Fitting a helical minibinder to a Dyadobacter DNA-binding protein

A protein surface that mixes oily and charged groups poses a chemical problem: covering the oily parts is favorable, but covering a charge strips away its water, and something must repay that cost. The target here, a DNA-binding protein from Dyadobacter, presented such a site, with isoleucines and aromatic rings lying among lysine, arginine and glutamate on its helices and small nonpolar residues in a loop.

The target sequence, possibly one domain of the full protein, was: MKKSNIFAYIELTKLVEELKVAGESGRLKQKLKSQSAYFNIIEPRYFSEGLINEWESVLSVIKQKGAKLSDEGKVVSNAVSNTIDHLSDKECQLLVDKVYSIYDRVKKEFQ

The starting minibinder, 75 residues long, was: SAKRAANQAWIERVAAKLNRMAARLSRKLKREGKLSPKQQAELIKKILDKFFAKYRKRMIEAAAEEEADDVAKAQ

Structure prediction before any mutation:
């Protein structure tokens, strides 16, 4: 069975390290928004077979609101940032816990 | 769209190159026999992270451009 792409391991390591620094739920939301790029560049196809659907689920949740537009129709907040603004603190924590679970499984593939 | 497909193909080529480099480094470190498997994985990750850093900024910019294009087309 194919391992996940090492790119997923590298980028998830960085994301997880940033998220763990933000321990409080208020800071978790802000940190999660500032880290939105990871959710845009880590694609499900980079994961091993058993993890593809799990990462797809994360992306579905964190992008569900789409981008926020200005009155002029310009993007003022990307889909990840806009969605996070509408998640409760509990929902953000559940999402982050899912990211940690996926990361732990990817990490084990490279041990 | 053609731009999205080109960006995805480029990203896939970079990811595949990282995998090939990781395999070559892993074989070299196993032959040398100086590091545990965990130490090898961590060293390989650090080396490849430095190599990849020059591509990461472009990948982030491409993703942002694709999102902006998608929003414009939906309008």
């Amino acid at each position: 069975m194919k391992k996940s792409n090492i790119f997923a391991y590298i980028e998830l390591t960085k994301l997880v390290e940033e998220l763990k620094v933000a321990g409080e739920s208020g800071r978790l939301k802000q940190k999660l928004k500032s880290q939105s790029a990871y959710f845009n560049i880590i694609e499900p196809r980079y994961f091993s077979e058993g993890l593809i659907n799990e990462w797809e689920s994360v992306l579905s949740v964190i992008k569900q609101k789409g981008a926020k537009l200005s009155d002029e129709g310009k993007v003022v907040s990307n889909a990840v940032s806009n969605t996070i603004d509408h998640l409760s603190d509990k929902e953000c924590q559940l999402l982050v816990d899912k990211v940690y679970s996926i990361y732990d499984r990817v990490k084990k593939e490279f041990q | 769209s053609a731009k999205r497909a080109a960006n995805q193909a480029w990203i896939e080529r970079v990811a595949a190159k990282l995998n090939r480099m990781a395999a070559r480094l892993s074989r070299k470190l196993k032959r040398e026999g100086k590091l545990s498997p965990k130490q090898q994985a961590e060293l390989i990750k650090k080396i490849l992270d430095k190599f990849f850093a020059k591509y990461r900024k472009r990948m982030i910019e491409a993703a942002a451009e694709e999102e902006a294009d998608d929003v414009a087309k939906a309008q």

All structures and binding changes described here were predicted by a computational model, and none was observed in an experiment. Each mutant carried one or two swaps in the binder and was compared with the parent sequence, meaning the best design up to that point.

With Gln75→His, the first swap, the complex was predicted to hold together about as well as before. Gln75, in the loop at the binder's tail, had donated a hydrogen bond to the backbone of target Gly73, whereas histidine found no lasting partner. That bond probably contributed little, as is common at a mobile chain end. The swap was not kept.

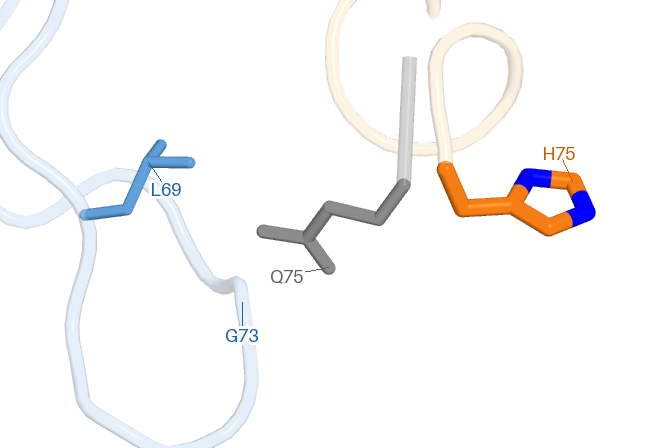
Gln75→His beside target Leu69 and Gly73, with the old side chain in gray, the new one in orange and target residues in blue. In every panel, a dashed line is a polar contact in that particular model; the discussion ignores those that don't recur across predictions.

Val71→Thr yielded a binder expected to grip the target less firmly than the parent sequence. Val71, late in the binder's second helix, had rested against Leu69 and Val75 of a target loop, and the mutant could not be placed reliably on the target. Threonine has nearly the shape of valine but trades a methyl for a hydroxyl, which suggested that this patch needed a nonpolar partner.

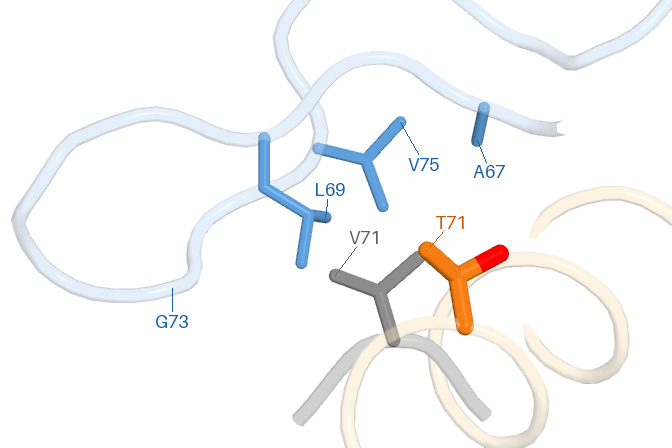
Val71→Thr with target Ala67, Leu69, Gly73 and Val75.

If Val71→Ser was made instead, the model also had the binder binding worse. Again no trustworthy arrangement emerged, so the new contacts were unknown. Serine is smaller and more polar than valine and would presumably cover target Leu69 and Val75 poorly. Valine stayed.

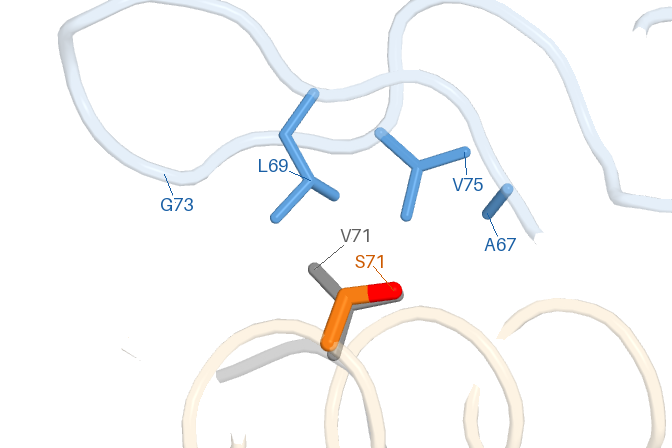
Val71→Ser with target Ala67, Leu69, Gly73 and Val75.

The predicted effect of Leu18→Pro on binding was neutral. Leu18, in the binder's first helix, had lain against target Phe7, while proline only grazed target Ile6. Elsewhere, binder Phe52 replaced binder Asp49 against target Ile10, and binder Arg56 leaned on target Lys14. Proline usually strains a helix, and these shifts may have offset the cost, but the swap was not adopted.

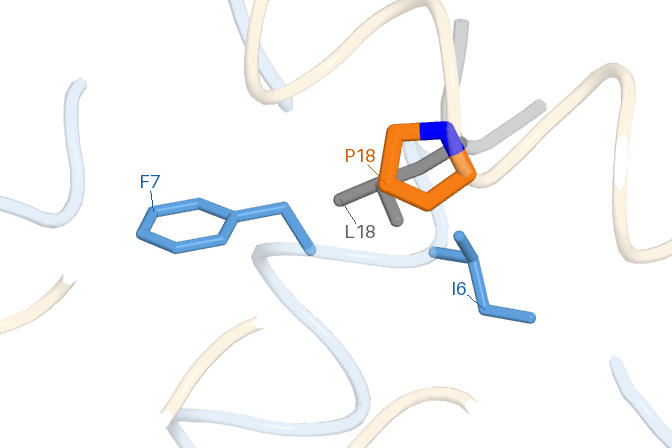
Leu18→Pro next to target Ile6 and Phe7.

By the model's reckoning, the Asp49→Tyr mutant was about as good a binder as the parent sequence, which remained in place. Asp49, in the second helix, had touched target Ile10 and formed a salt bridge with target Lys14, but it also sat near the like charge of target Glu11. Tyrosine lay against the same isoleucine and lysine. Removing an attraction and a repulsion together may have been an even trade.

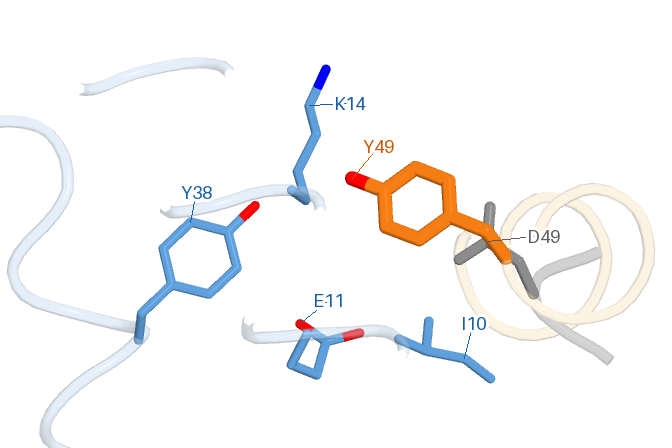
Asp49→Tyr among target Ile10, Glu11, Lys14 and Tyr38.

Owing to Ala15→Leu, the modelled complex strengthened greatly. Ala15, in the first helix, had offered only a backbone hydrogen bond to target Asn5. Leucine reached the rings of target Phe7 and Tyr46, and binder Leu18 gained contact with target Ile6. Covering those aromatic faces with a larger nonpolar side chain apparently outweighed the losses, which included binder Glu12's packing against target Arg45 and binder Asn19's hydrogen bond to the backbone of target Ile6. This mutant became the parent sequence.

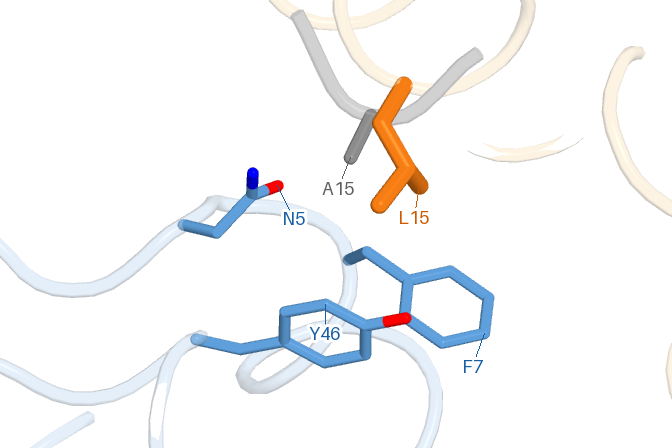
Ala15→Leu with target Asn5, Phe7 and Tyr46.

Together, Asn19→Leu and Pro37→Val yielded a binder predicted to grip far less firmly. In the first helix, Asn19's hydrogen bond to target Asn5 gave way to leucine lying against target Lys3. In the second, Pro37 had brushed target Gln111, and valine made no stable contact. Binder Leu18 also came away from target Ile6 and Phe7, and binder Lys45 stopped packing against target Thr13, although binder Phe52 gained target Ile10. The loosened packing may explain the drop, but neither swap could be blamed alone, and both were discarded.

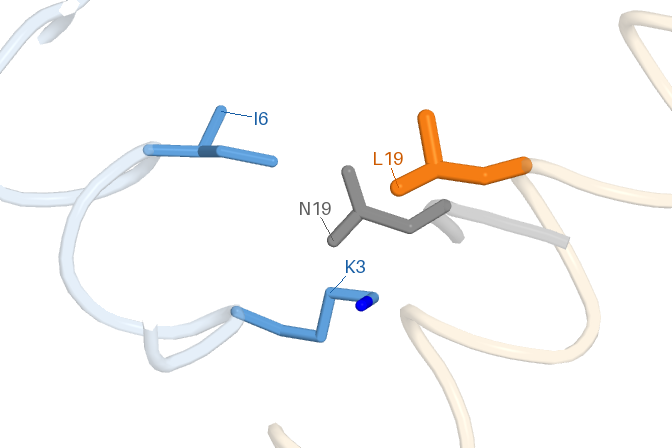
Asn19→Leu near target Lys3 and Ile6, with the old binder superimposed on the new pose.

When Ile60→Leu was made, the binder was computed to bind worse. Ile60, in the second helix, had touched target Ala37, and leucine touched both that residue and target Ile41. The contacts did not explain the loss, although the different branching of the two side chains may have mattered. Isoleucine was retained.

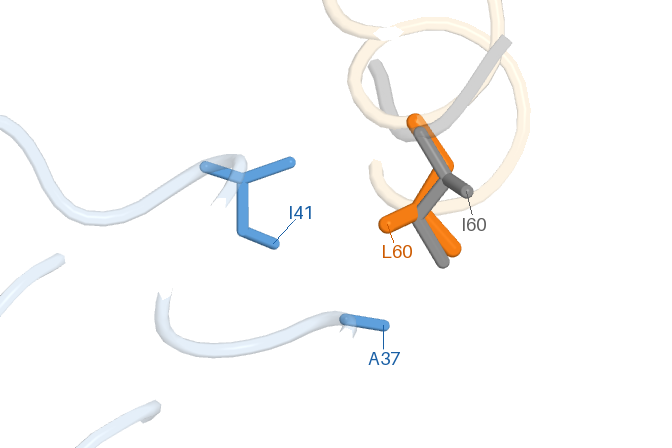
Ile60→Leu beside target Ala37 and Ile41.

The effect of Ala74→Gln on modelled binding was neutral. Neither residue engaged the target steadily from this spot at the end of the second helix, so the added amide probably stayed in water. The parent sequence was unchanged.

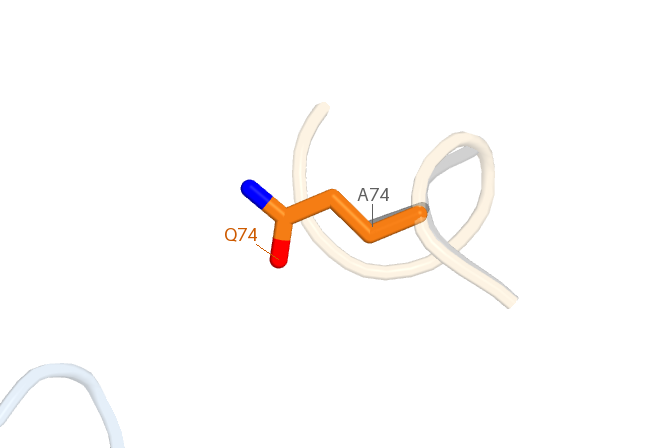
Ala74→Gln, with no target residue near enough to be drawn.

The model rated the Glu12→Asp mutant about level with the parent sequence. Both acids formed a salt bridge from the first helix to target Arg45, and in the mutant binder Met59 also met target Ile41. The long, flexible arginine could presumably reach a carboxylate at either length. Glutamate stayed.

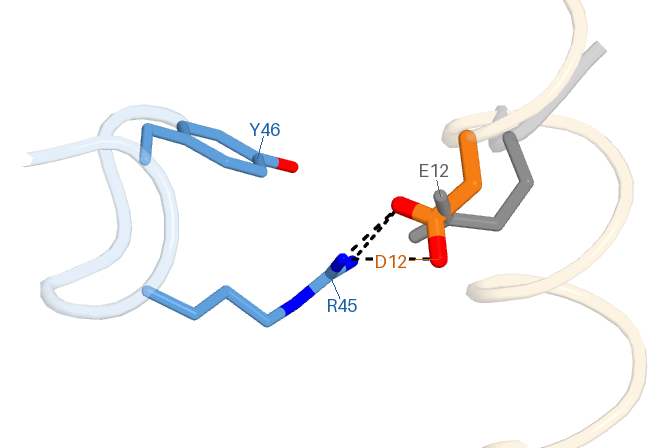
Glu12→Asp with target Arg45 and Tyr46.

Owing to Leu15→Val and Glu67→Arg, the predicted complex weakened greatly, and the pair was dropped. Valine still touched target Phe7 and Tyr46, but binder Leu18 lost target Ile6 and binder Arg56 lost target Ile41. Glu67, in the second helix, had rested on target Asn78 and accepted a hydrogen bond from the backbone of target Ala79. Arginine, whose side chain cannot accept such a bond, held no steady contact. The shorter reach of valine, the charge reversal or both could have been responsible.

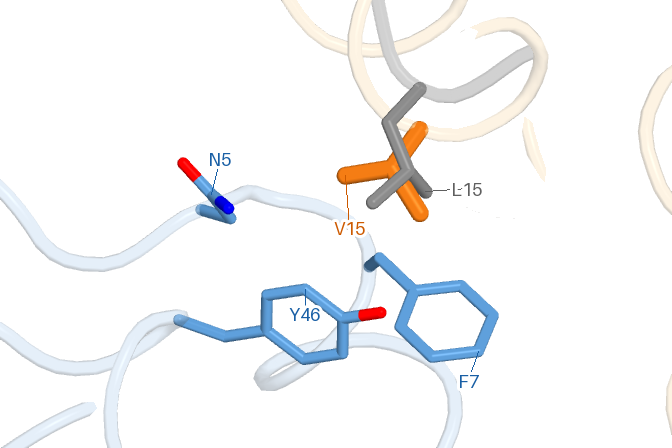
Leu15→Val with target Asn5, Phe7 and Tyr46.

Leu15→Lys combined with Ile44→Asn gave a binder expected to hold the target far less firmly. Leu15 had covered target Phe7 and Tyr46, and Ile44, in the second helix, had lightly touched target Ile6. The model found no dependable way to seat the mutant. A charge against the aromatic patch and an amide in place of a nonpolar side chain were both plausible costs, but they could not be separated. Neither swap was kept.

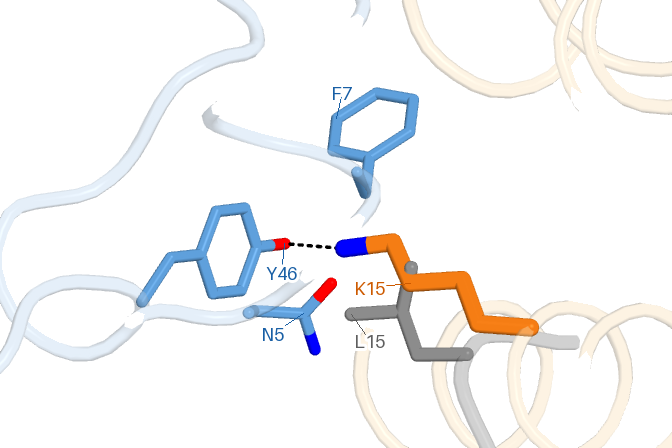
Leu15→Lys with target Asn5, Phe7 and Tyr46.

If Glu42→Thr and Leu48→Arg were both made in the second helix, the binder was predicted to bind worse. Threonine gave up Glu42's faint contact with target Tyr9, and arginine left target Ile6 and Ile10, where Leu48 had sat, for target Lys14. Binder Ile44 settled against target Tyr9, Ile10 and Thr13, while binder Lys45 lost its packing on that tyrosine and threonine and binder Leu18 lost target Ile6. A charged side chain probably suited the target isoleucines poorly, though the pairing left this uncertain. Both swaps were set aside.

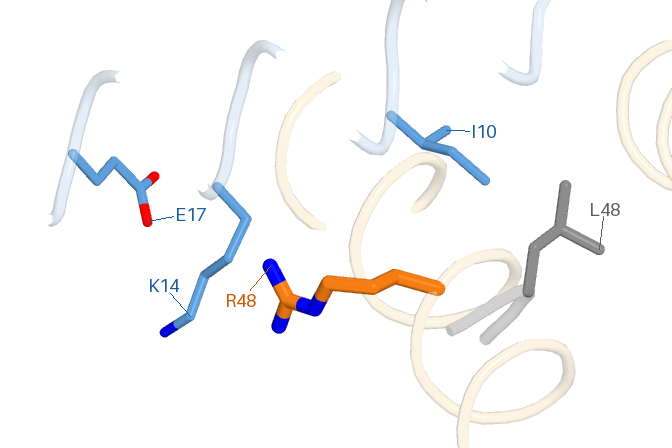
Leu48→Arg near target Ile10, Lys14 and Glu17, with the old binder superimposed on the new pose.

The computed effect of Ile60→His on binding was negative. Like leucine before it, histidine added target Ile41 to the existing contact with target Ala37. Binder Arg56 shifted from target Ile41 to Lys14, and binder Leu18 lost target Ile6, while binder Asn19 regained its hydrogen bond to that residue's backbone. Since both a polar ring and a close isomer fared worse, the particular shape of isoleucine seemed to matter, and it stayed.

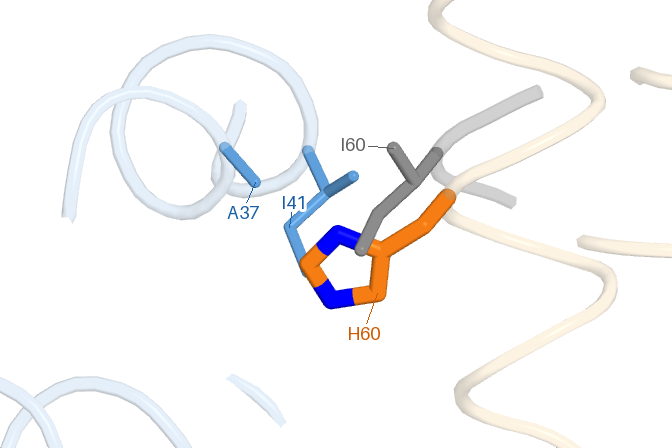
Ile60→His beside target Ala37 and Ile41.

By the model's reckoning, the mutant carrying Ala22→Tyr and Ala62→Ile was a stronger binder than the parent sequence. Ala22, in the first helix, had touched only target Ile6; tyrosine kept that contact and extended to target Phe110. Binder Gln8 also gained a hydrogen bond to target Arg45. Position 62, in the second helix, made no lasting contact before or after. The new aromatic packing was the likelier cause, although neither swap was tested alone. Both were carried forward.

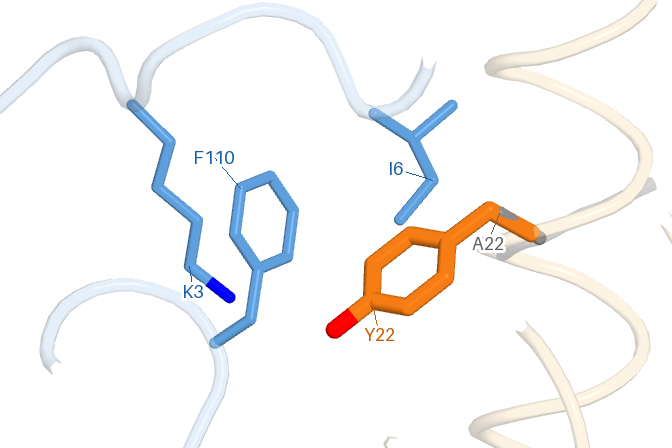
Ala22→Tyr with target Lys3, Ile6 and Phe110.

Owing to Ala41→Met, the complex was predicted to strengthen. Ala41, in the second helix, had only just reached target Tyr9 and Phe110, whereas methionine settled against both rings. Its long, flexible side chain probably filled space that alanine had left open, enough to outweigh binder Leu48's loss of contact with target Ile6. This mutant became the parent sequence.

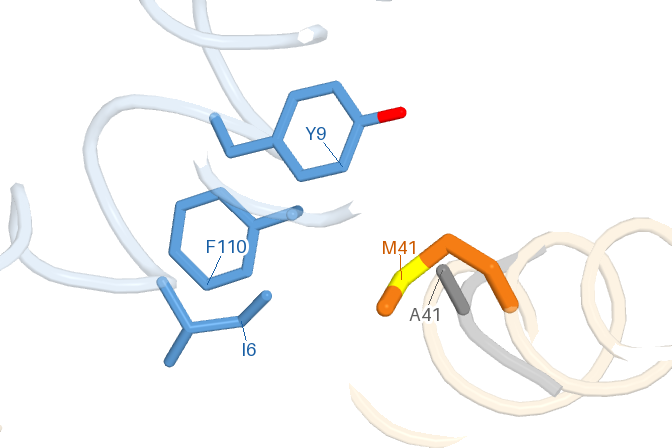
Ala41→Met with target Ile6, Tyr9 and Phe110.

Lys28→Glu yielded a binder modelled to grip about as firmly as the parent sequence. Neither side chain made steady contact with the target from this first-helix position, which probably explains why even a reversal of charge made little difference. Lysine was retained.

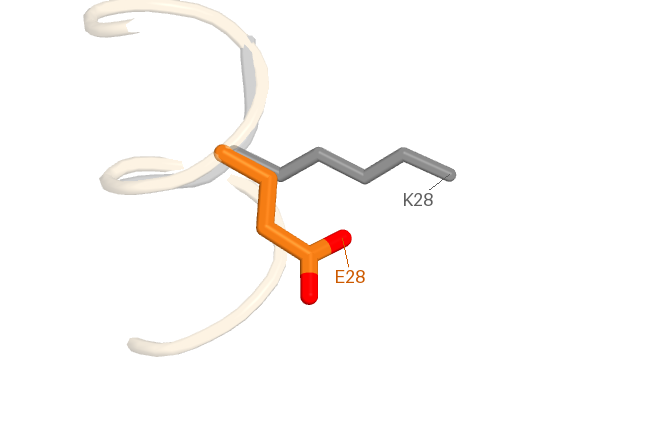
Lys28→Glu, with no target residue near enough to be drawn.

When Asn19→His was made, the binder was expected to bind about equally well, and the parent sequence stood. Histidine exchanged the hydrogen bond to target Asn5 for packing against target Lys3. Leucine had made the same exchange earlier, so losing that hydrogen bond was unlikely to be the whole reason the Asn19→Leu and Pro37→Val mutant fared so poorly.

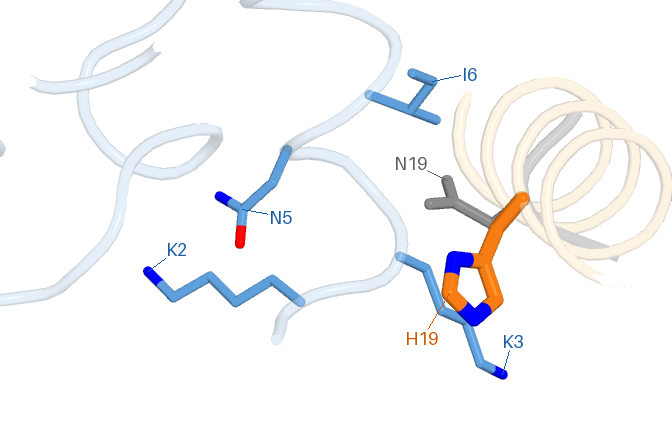
Asn19→His among target Lys2, Lys3, Asn5 and Ile6.

The best design overall carried Ala15→Leu, Ala22→Tyr, Ala41→Met and Ala62→Ile. It was predicted to bind far better than the starting minibinder, and its interface was modelled with confidence.

Its sequence was: SAKRAANQAWIERVLAKLNRMYARLSRKLKREGKLSPKQQMELIKKILDKFFAKYRKRMIEIAAEEEADDVAKAQ

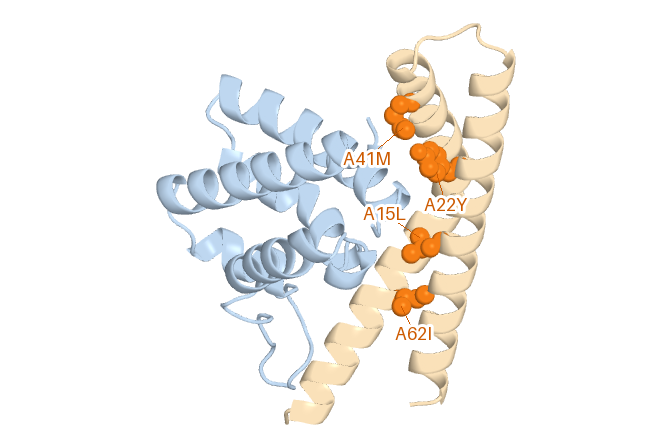
The whole final complex, with the target in pale blue, the binder in pale orange and the side chains that differ from the start as orange spheres.

Above all, the predictions favored large, mostly nonpolar side chains that reached the target's aromatic rings: leucine at binder position 15 for target Phe7 and Tyr46, methionine at 41 for target Tyr9 and Phe110, and probably tyrosine at 22 for target Ile6 and Phe110. They also favored keeping isoleucine at 60 beside target Ala37, and valine at 71 against target Leu69 and Val75. Binder Leu18, Leu48, Phe52 and Met59 completed the nonpolar face over target Ile6, Phe7 and Ile10.

Around that face, either acid at binder position 12 served target Arg45, and binder Glu67 seemed worth keeping as an acceptor for the backbone of target Ala79. The single swaps tried at binder positions 18, 19, 28, 49, 74 and 75 made little predicted difference. The predictions disfavored small polar side chains at 71 and leucine or histidine at 60. On the weaker evidence of paired swaps, they also argued against shortening or charging position 15, placing arginine at 48 or 67, and combining leucine at 19 with valine at 37.